User: The target is a winged helix-turn-helix domain-containing protein from Betaproteobacteria.

Target sequence: MNRDAQLAAIMKAIPGNESVAQRARLVTALQKLGPITTLEARRHLDVLMPAARIHELRHGQGMNILTHRLLRETEAGNLHSVGVYALHPGKWRGA

Starting nanobody, numbered sequentially: DVQLVESGGGLVQPGGSLRLSCAASESISSSFLLAWYRQGPGEQRELVAVIFKNGITDYADSVKGRFTISRDNAKNMVYLLMSNLRPEDTAVYYCNRGGGEPWGQGTQVTVSS

A model of the two together, with the target as the first chain:
């Protein structure tokens, strides 16, 4: 099963627009698939504002989710920074 | 393959408490997510509480601070402790491993004065 199919399965398994459902989809994806891009969160997990949900997971649930920046080439040939969320051991402490 | 059977529902006055139980037919220790859902009359089934494999919990805003989800992997049990119950909490409650089907029969919670 390819990555897009795995993301779609999570969306189908945990439907809903409430923030608790969006957070549950994000956590499930981070645990099963590893790092998740902001684009994947919006496109495949129906999380319109991934940064807000990640903020809640960090500060409300203490999840140690780090944000990384990767360069991706666009169709126009330009490099753009893409956010990537990754779940790490331990609790969120901020800086 | 894993059957989840809900119990512990009943009639309770507003402000009261109930503890729901969910018995699994197989080990739940490997489950990435265990959850409680509820469905009120004429409503869609909604997620109310989750517990992840790492022990972290999360809640719908409507129940946060009043409901507590927990799990006992040794007994293959998931629990929902409901406190300060309101008439709006009236629903059939279901537990699930985050795949949807199959759903159990659920357990009815009725909060009425």
């Amino acid at each position: 099963m390819n990555r897009d199919a795995q993301l779609a399965a999570i969306m189908k398994a945990i439907p809903g627009n409430e923030s608790v459902a969006q957070r549950a989809r994000l956590v499930t994806a981070l645990q099963k698939l590893g790092p998740i891009t902001t684009l994947e969160a919006r496109r495949h997990l129906d999380v319109l504002m991934p940064a807000a949900r990640i903020h809640e997971l960090r500060h409300g649930q203490g999840m140690n989710i780090l944000t990384h920046r990767l360069l991706r080439e666009t169709e126009a040939g330009n490099l753009h920074s893409v956010g990537v969320y990754a779940l790490h051991p331990g609790k969120w402490r901020g800086a | 393959d894993v059957q989840l059977v809900e119990s512990g529902g009943g009639l309770v006055q507003p402000g009261g408490s109930l503890r729901l139980s969910c018995a699994a037919s197989e080990s739940i220790s490997s489950s990435f997510l265990l959850a409680w859902y509820r469905q009120g009359p004429g409503e869609q089934r909604e997620l109310v509480a989750v517990i992840f494999k790492n022990g972290i919990t999360d809640y719908a805003d409507s129940v946060k601070g009043r409901f507590t989800i927990s799990r006992d992997n040794a007994k293959n049990m998931v629990y929902l402790l409901m406190s300060n119950l309101r008439p709006e909490d009236t629903a059939v409650y279901y537990c699930n491993r985050g795949g949807g089907e199959p759903w159990g029969q659920g357990t009815q919670v009725t909060v009425s004065s």

Model: All structures and binding effects discussed here are computed predictions, not experimental measurements.

User: The first variant combines F32->E and D58->E. Binder F32 lies against target Q31 and K32, while binder D58 contacts target V20 and forms a salt bridge with R23. Does predicted binding improve?

Model: No, it declines sharply, and no reliable binding pose emerges. Either replacement, or the pair, could be responsible, so the starting design remains the parent sequence.

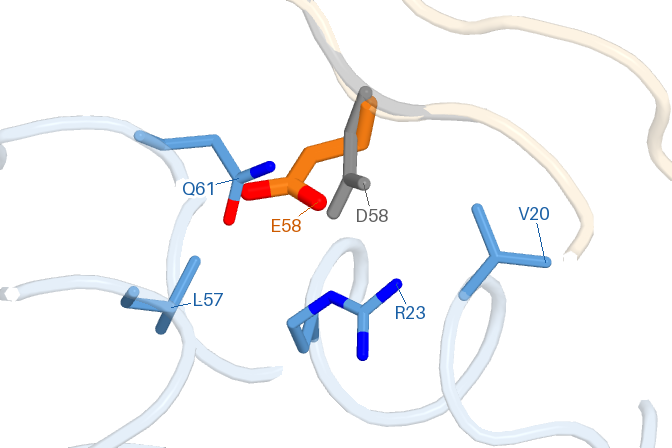
D58->E overlaid on the parent's pose near target V20, R23 and Q61, with the old side chain gray, the new one orange and target residues blue. Throughout, dashed lines are the polar contacts of just the one model drawn; only those that persist from model to model count as bonds in the text.

User: Binder T57, in CDR2, grazes target Q61. Is the T57->I variant predicted to hold on more tightly?

Model: Seemingly yes, by a wide margin, and it becomes the parent sequence. Isoleucine also only grazes Q61, but binder F32 gains contact with target T28. The benefit may be indirect, perhaps through steadying CDR2.

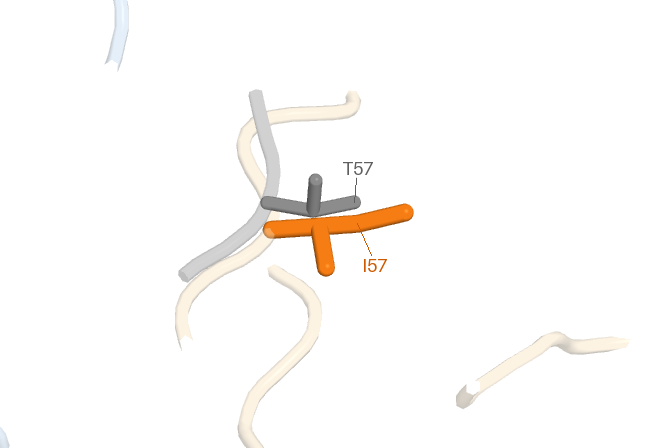
T57->I, with no target residue close enough to draw.

User: Binder F32, in CDR1, now rests against target T28, Q31 and K32. Would F32->Y be expected to raise or lower binding?

Model: Lower it greatly, most likely. Tyrosine keeps Q31 and K32 but loses T28, although binder Y37 gains a hydrogen bond to the backbone of target A13. The added hydroxyl may fit poorly against this helix.

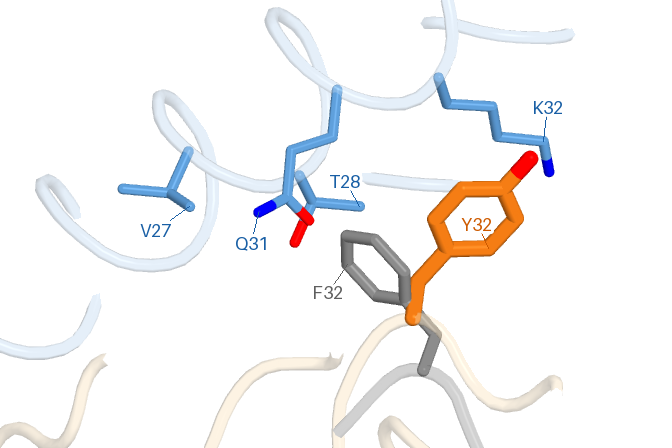
F32->Y beside target T28, Q31 and K32.

User: Binder F32 meets those three residues, and G99, in CDR3, brushes target A13. Are F32->L and G99->A tolerated without loss of predicted affinity?

Model: Yes, with affinity about unchanged, so the parent sequence stays. Leucine keeps all three contacts, suggesting that an aromatic ring is unnecessary there. Alanine still brushes A13, while binder L33 loses contact with target I14.

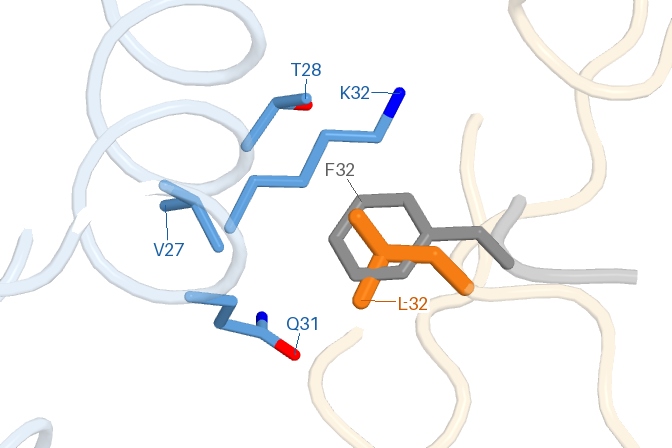
F32->L beside target T28, Q31 and K32.

User: Binder F52 covers target A24 and V27, and D58 contacts target V20 and R23. Do F52->Y and D58->N improve predicted binding over the parent sequence?

Model: No, it falls steeply, and no convincing pose is found. A hydroxyl near a nonpolar patch or the loss of the charge pairing with R23 could contribute, but the two cannot be separated.

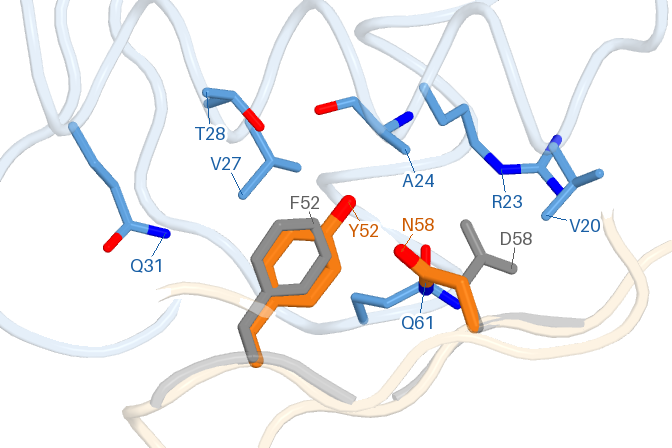
F52->Y and D58->N overlaid on the parent's pose near target V20, R23, A24 and V27.

User: Binder F52 sits on target A24 and V27, and N54 lightly touches target Q31. Does the modelled grip tighten with F52->W and N54->M?

Model: Seemingly not; it loosens. Tryptophan keeps both contacts and methionine settles against Q31, so the contacts do not explain the decline. The extra bulk may be awkward for CDR2.

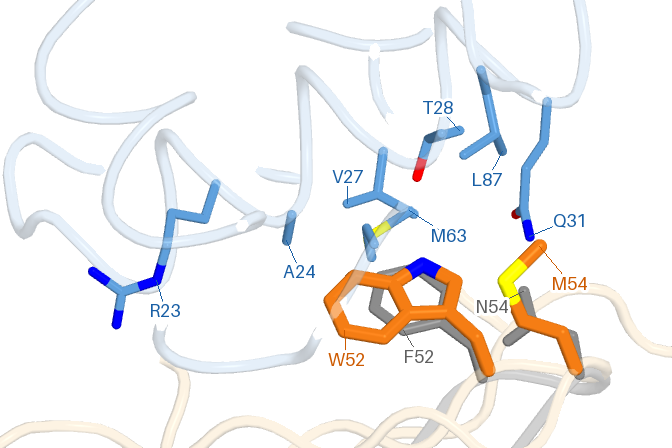
F52->W and N54->M near target A24, V27 and Q31.

User: Binder L33 leans on target I14, and G99 skims target A13. Would L33->Y with G99->N be expected to raise or lower binding?

Model: Neither; it would likely leave binding unchanged, and the parent sequence stays. Both contacts persist, suggesting room for larger side chains beside this target loop.

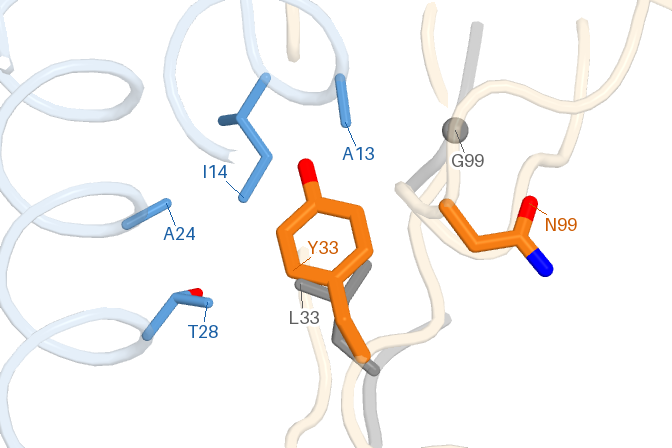
L33->Y and G99->N near target A13 and I14.

User: Binder N54 has slight contact with target Q31, as G98 does with target A13. Are N54->S and G98->A tolerated without loss of predicted affinity?

Model: Yes, and it even improves, so both are carried forward. Serine hydrogen-bonds to Q31, and alanine grazes target A13 and I14. The backbone of binder Y59 gains a hydrogen bond to target R23, and binder G99 gains one to A13, backbone to backbone. These bonds plausibly help, though neither replacement can be credited alone.

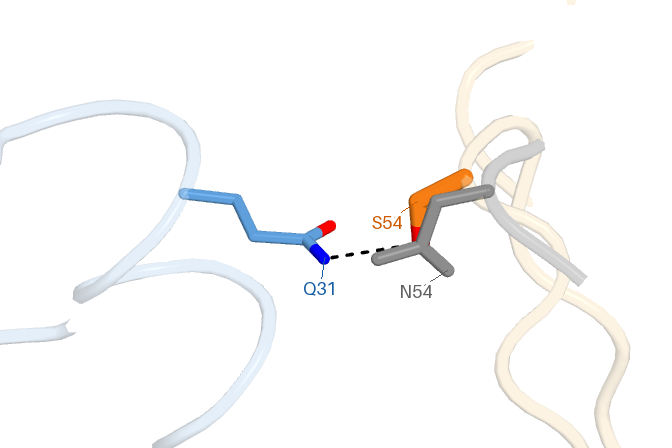
N54->S beside target Q31.

User: Binder G100, in CDR3, has no lasting target contact. Does G100->D improve predicted binding?

Model: No, it is on a par, and the parent sequence stays. Aspartate finds no partner either, and binder L33 loses contact with target I14 at no evident cost.

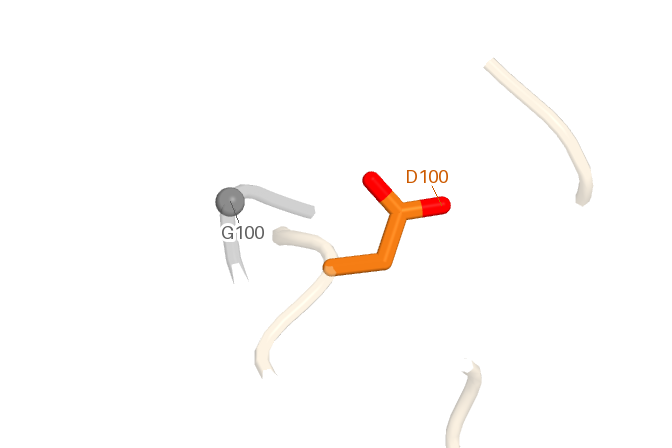
G100->D, with no target residue close enough to draw.

User: Binder G99 has that backbone bond with target A13. Is the G99->S variant predicted to hold on more tightly?

Model: Seemingly not; its grip stays similar and it is set aside. Serine only brushes A13, and the bond from binder Y59 to target R23 also disappears, so neither hydrogen bond looks essential.

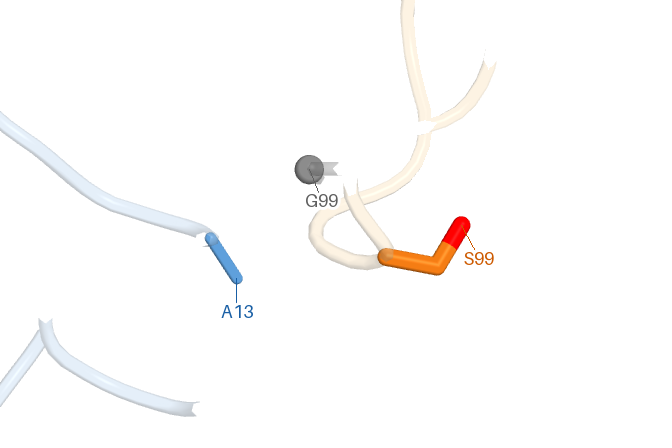
G99->S beside target A13.

User: Binder D58 contacts target V20, pairs with R23 and hydrogen-bonds to Q61, while binder G99 bonds to the backbone of target A13. Would D58->L with G99->A be expected to raise or lower binding?

Model: Raise it, most likely, and this becomes the parent sequence. Leucine nestles against target R23, A24 and Q61, while binder D61 takes over the salt bridge with R23. Binder A99 keeps the backbone bond and reaches target P15, and binder A98 sits closer against A13. The pair probably adds nonpolar packing while preserving a charged partner for the arginine.

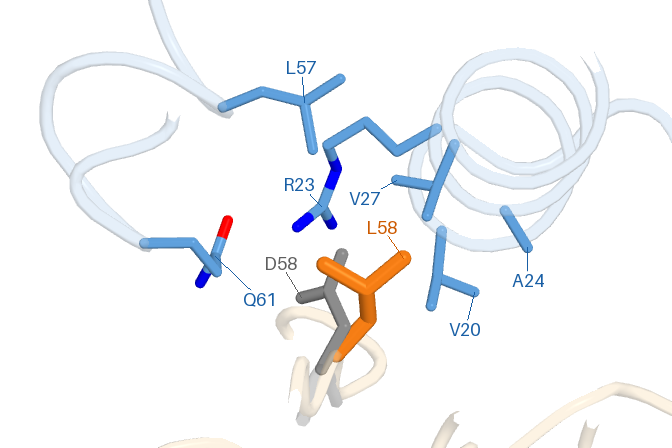
D58->L among target R23, A24 and Q61.

User: Binder S30, in CDR1, makes no consistent target contact. Is S30->D tolerated without loss of predicted affinity?

Model: Yes, with affinity unchanged, so the parent sequence stays. Aspartate also remains clear of the target, which probably makes its charge irrelevant.

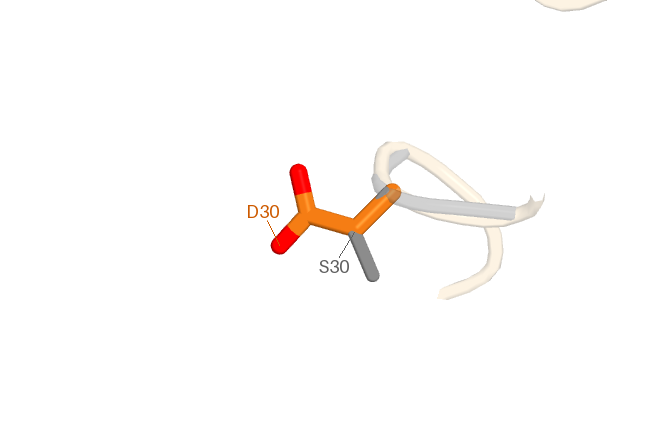
S30->D, with no target residue close enough to draw.

User: Binder F32 contacts target T28, Q31 and K32, and F52 covers target A24 and V27. Do F32->Y and F52->L improve predicted binding?

Model: No, it drops sharply. Tyrosine keeps T28 and K32 and hydrogen-bonds to Q31, but leucine loses A24, and binder I56 loses target Q61. Thinner packing may contribute, although F32->Y alone is already costly in an earlier parent.

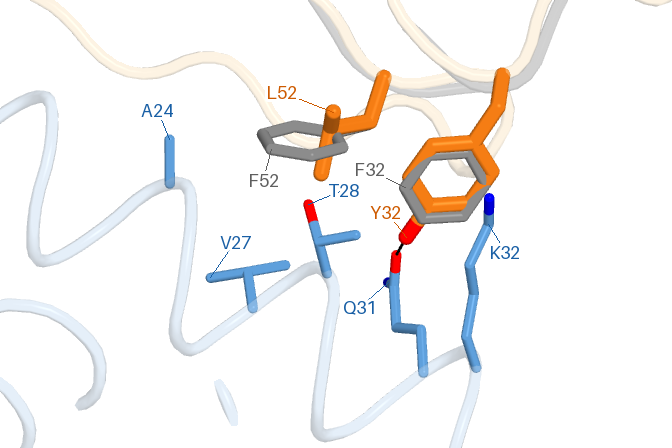
F32->Y and F52->L along target A24, V27, T28, Q31 and K32.

User: Binder V50, in CDR2, just reaches target A24, and L58 lies against target R23, A24 and Q61. Does the modelled grip tighten with V50->M and L58->Y?

Model: Seemingly not; it loosens greatly, leaving no trustworthy pose. Both residues grow beside A24, so crowding is plausible, but this variant cannot show which matters.

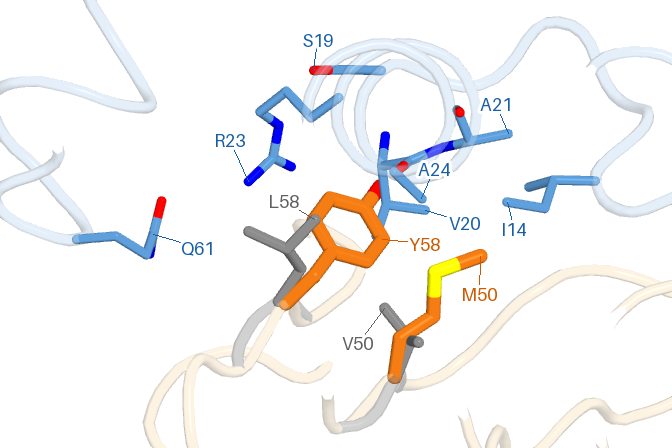
V50->M and L58->Y overlaid on the parent's pose near target R23, A24 and Q61.

User: Binder S31 has no stable target contact, and L33 touches target I14. Would S31->I with L33->M be expected to raise or lower binding?

Model: Neither; binding would likely stay level, and the parent sequence is kept. Isoleucine finds no partner, and methionine appears to serve I14 much as leucine does.

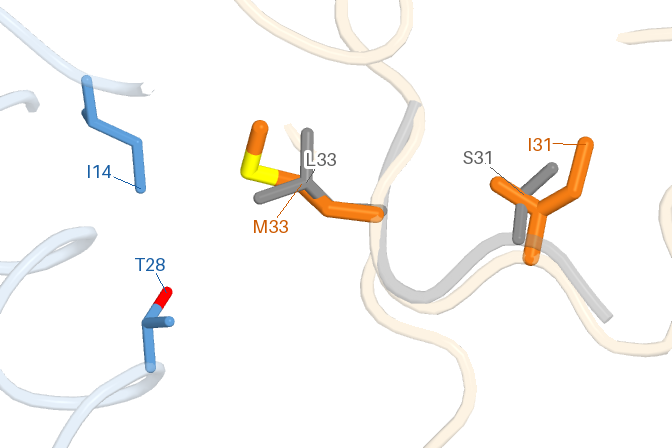
S31->I and L33->M near target I14 and T28.

User: Binder L33 touches target I14, and V50 grazes target A24. Are L33->F and V50->M tolerated without loss of predicted affinity?

Model: Yes, with no real change, so the parent sequence stays. Phenylalanine keeps I14, methionine contacts I14 and A24, and binder F52 gains target T28. Since V50->M is accommodated here, L58->Y is the likelier cause of the earlier loss.

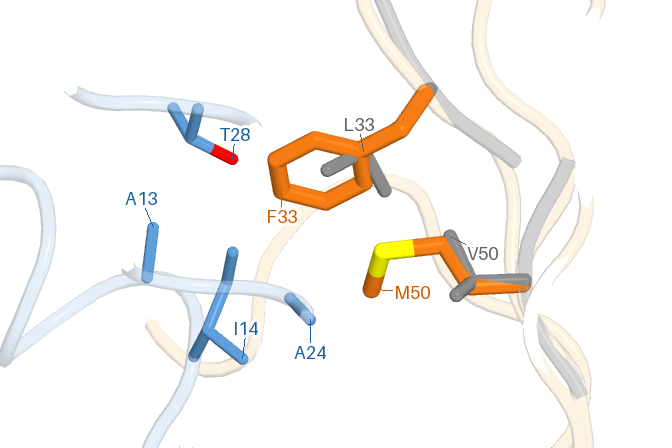
L33->F and V50->M near target I14, A24 and T28.

User: Binder F32 rests against target T28, Q31 and K32. Does F32->E alone improve predicted binding?

Model: No, it is on a par, and the parent sequence stays. Glutamate only skims K32, but binder F52 picks up T28, perhaps compensating. This casts suspicion on D58->E in the first variant, although the parent differs there.

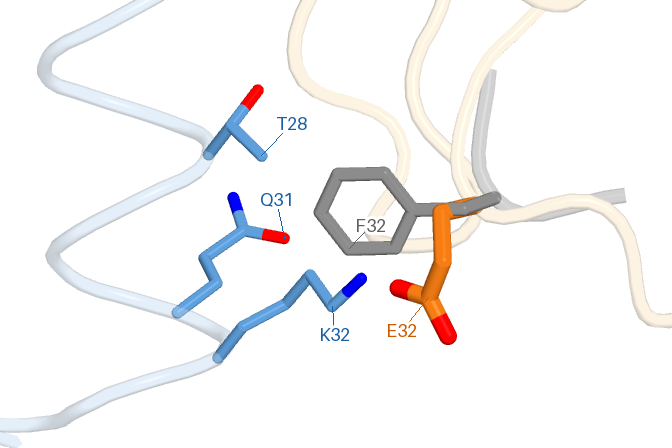
F32->E beside target T28, Q31 and K32.

User: Binder I56 contacts target V27, Q61 and M63, and the backbone of binder Y59 bonds to target R23. Is a variant with I56->Y and Y59->Q predicted to hold on more tightly?

Model: Seemingly not; its grip weakens greatly. Glutamine keeps the backbone bond, while the new tyrosine trades V27 and Q61 for target Q31, retaining M63. The ring may not fit where isoleucine does, though removing Y59's side chain could also matter.

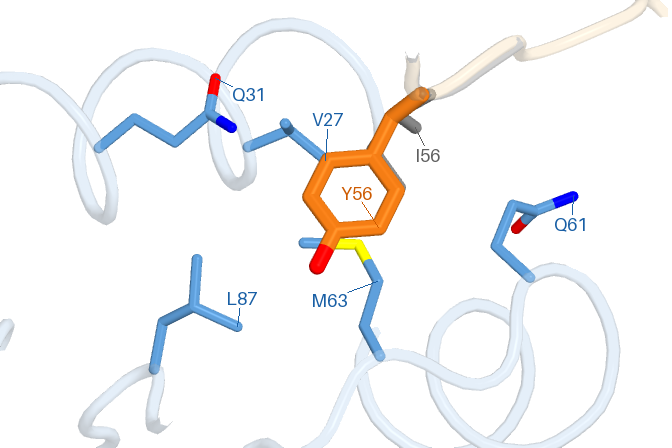
I56->Y near target V27, Q31, Q61 and M63.

User: Binder I57 grazes target Q61, and A98 sits against target A13. Would I57->V with A98->S be expected to raise or lower binding?

Model: Neither; it would likely leave binding unchanged, so the parent sequence stays. Both contacts survive, as seems reasonable for side chains of similar size.

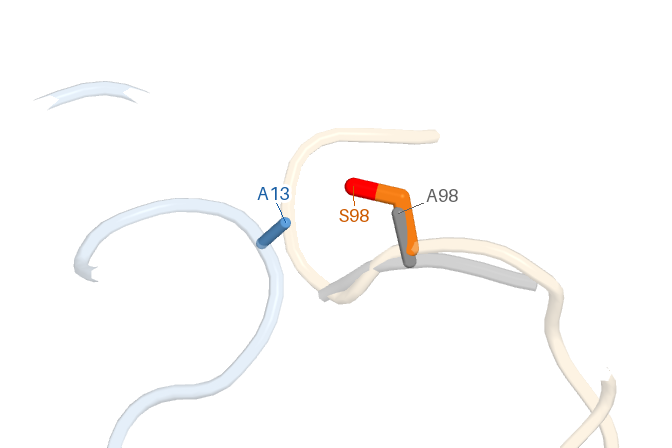
A98->S beside target A13.

User: Which design is best overall, and what does this target want from a binder?

Model: The best carries N54->S, T57->I, D58->L, G98->A and G99->A. It has a confidently modelled interface and is predicted to bind far better than the start.

Final sequence: DVQLVESGGGLVQPGGSLRLSCAASESISSSFLLAWYRQGPGEQRELVAVIFKSGIILYADSVKGRFTISRDNAKNMVYLLMSNLRPEDTAVYYCNRAAGEPWGQGTQVTVSS

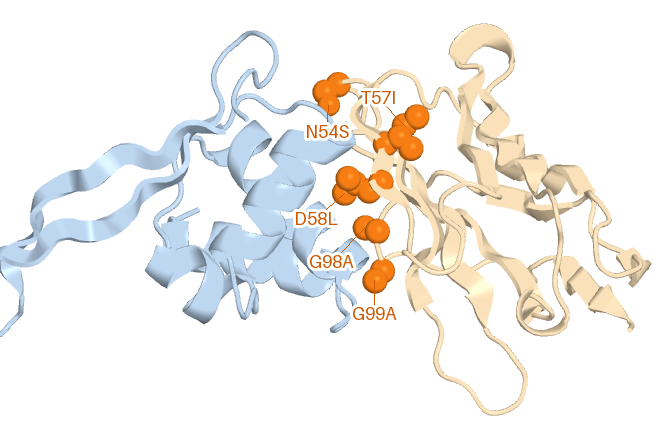
The final complex, with the target pale blue, the binder pale orange and side chains that differ from the start as orange spheres.

The predictions favor nonpolar coverage of the target helix from V20 to K32. Binder L47 meets target V20 and A21, F52 covers A24 and V27, L58 lies against R23, A24 and Q61, and I56 spans V27, Q61 and M63. Binder position 57 suits isoleucine or valine despite making little contact.

Around that core, they favor binder S54 bonding to target Q31, binder D61 pairing with target R23, and small residues at binder 98 and 99 beside target A13. Binder 33 accepts several large hydrophobic side chains against target I14, and binder 32 accepts phenylalanine, leucine or glutamate. Replacements at binder 30, 31 and 100 make little difference.

The clearest thing to avoid is tyrosine at binder 32. Replacing F52, putting tyrosine at 56, or putting glutamate, asparagine or tyrosine at 58 also accompanies weaker predicted binding, though always alongside a second replacement.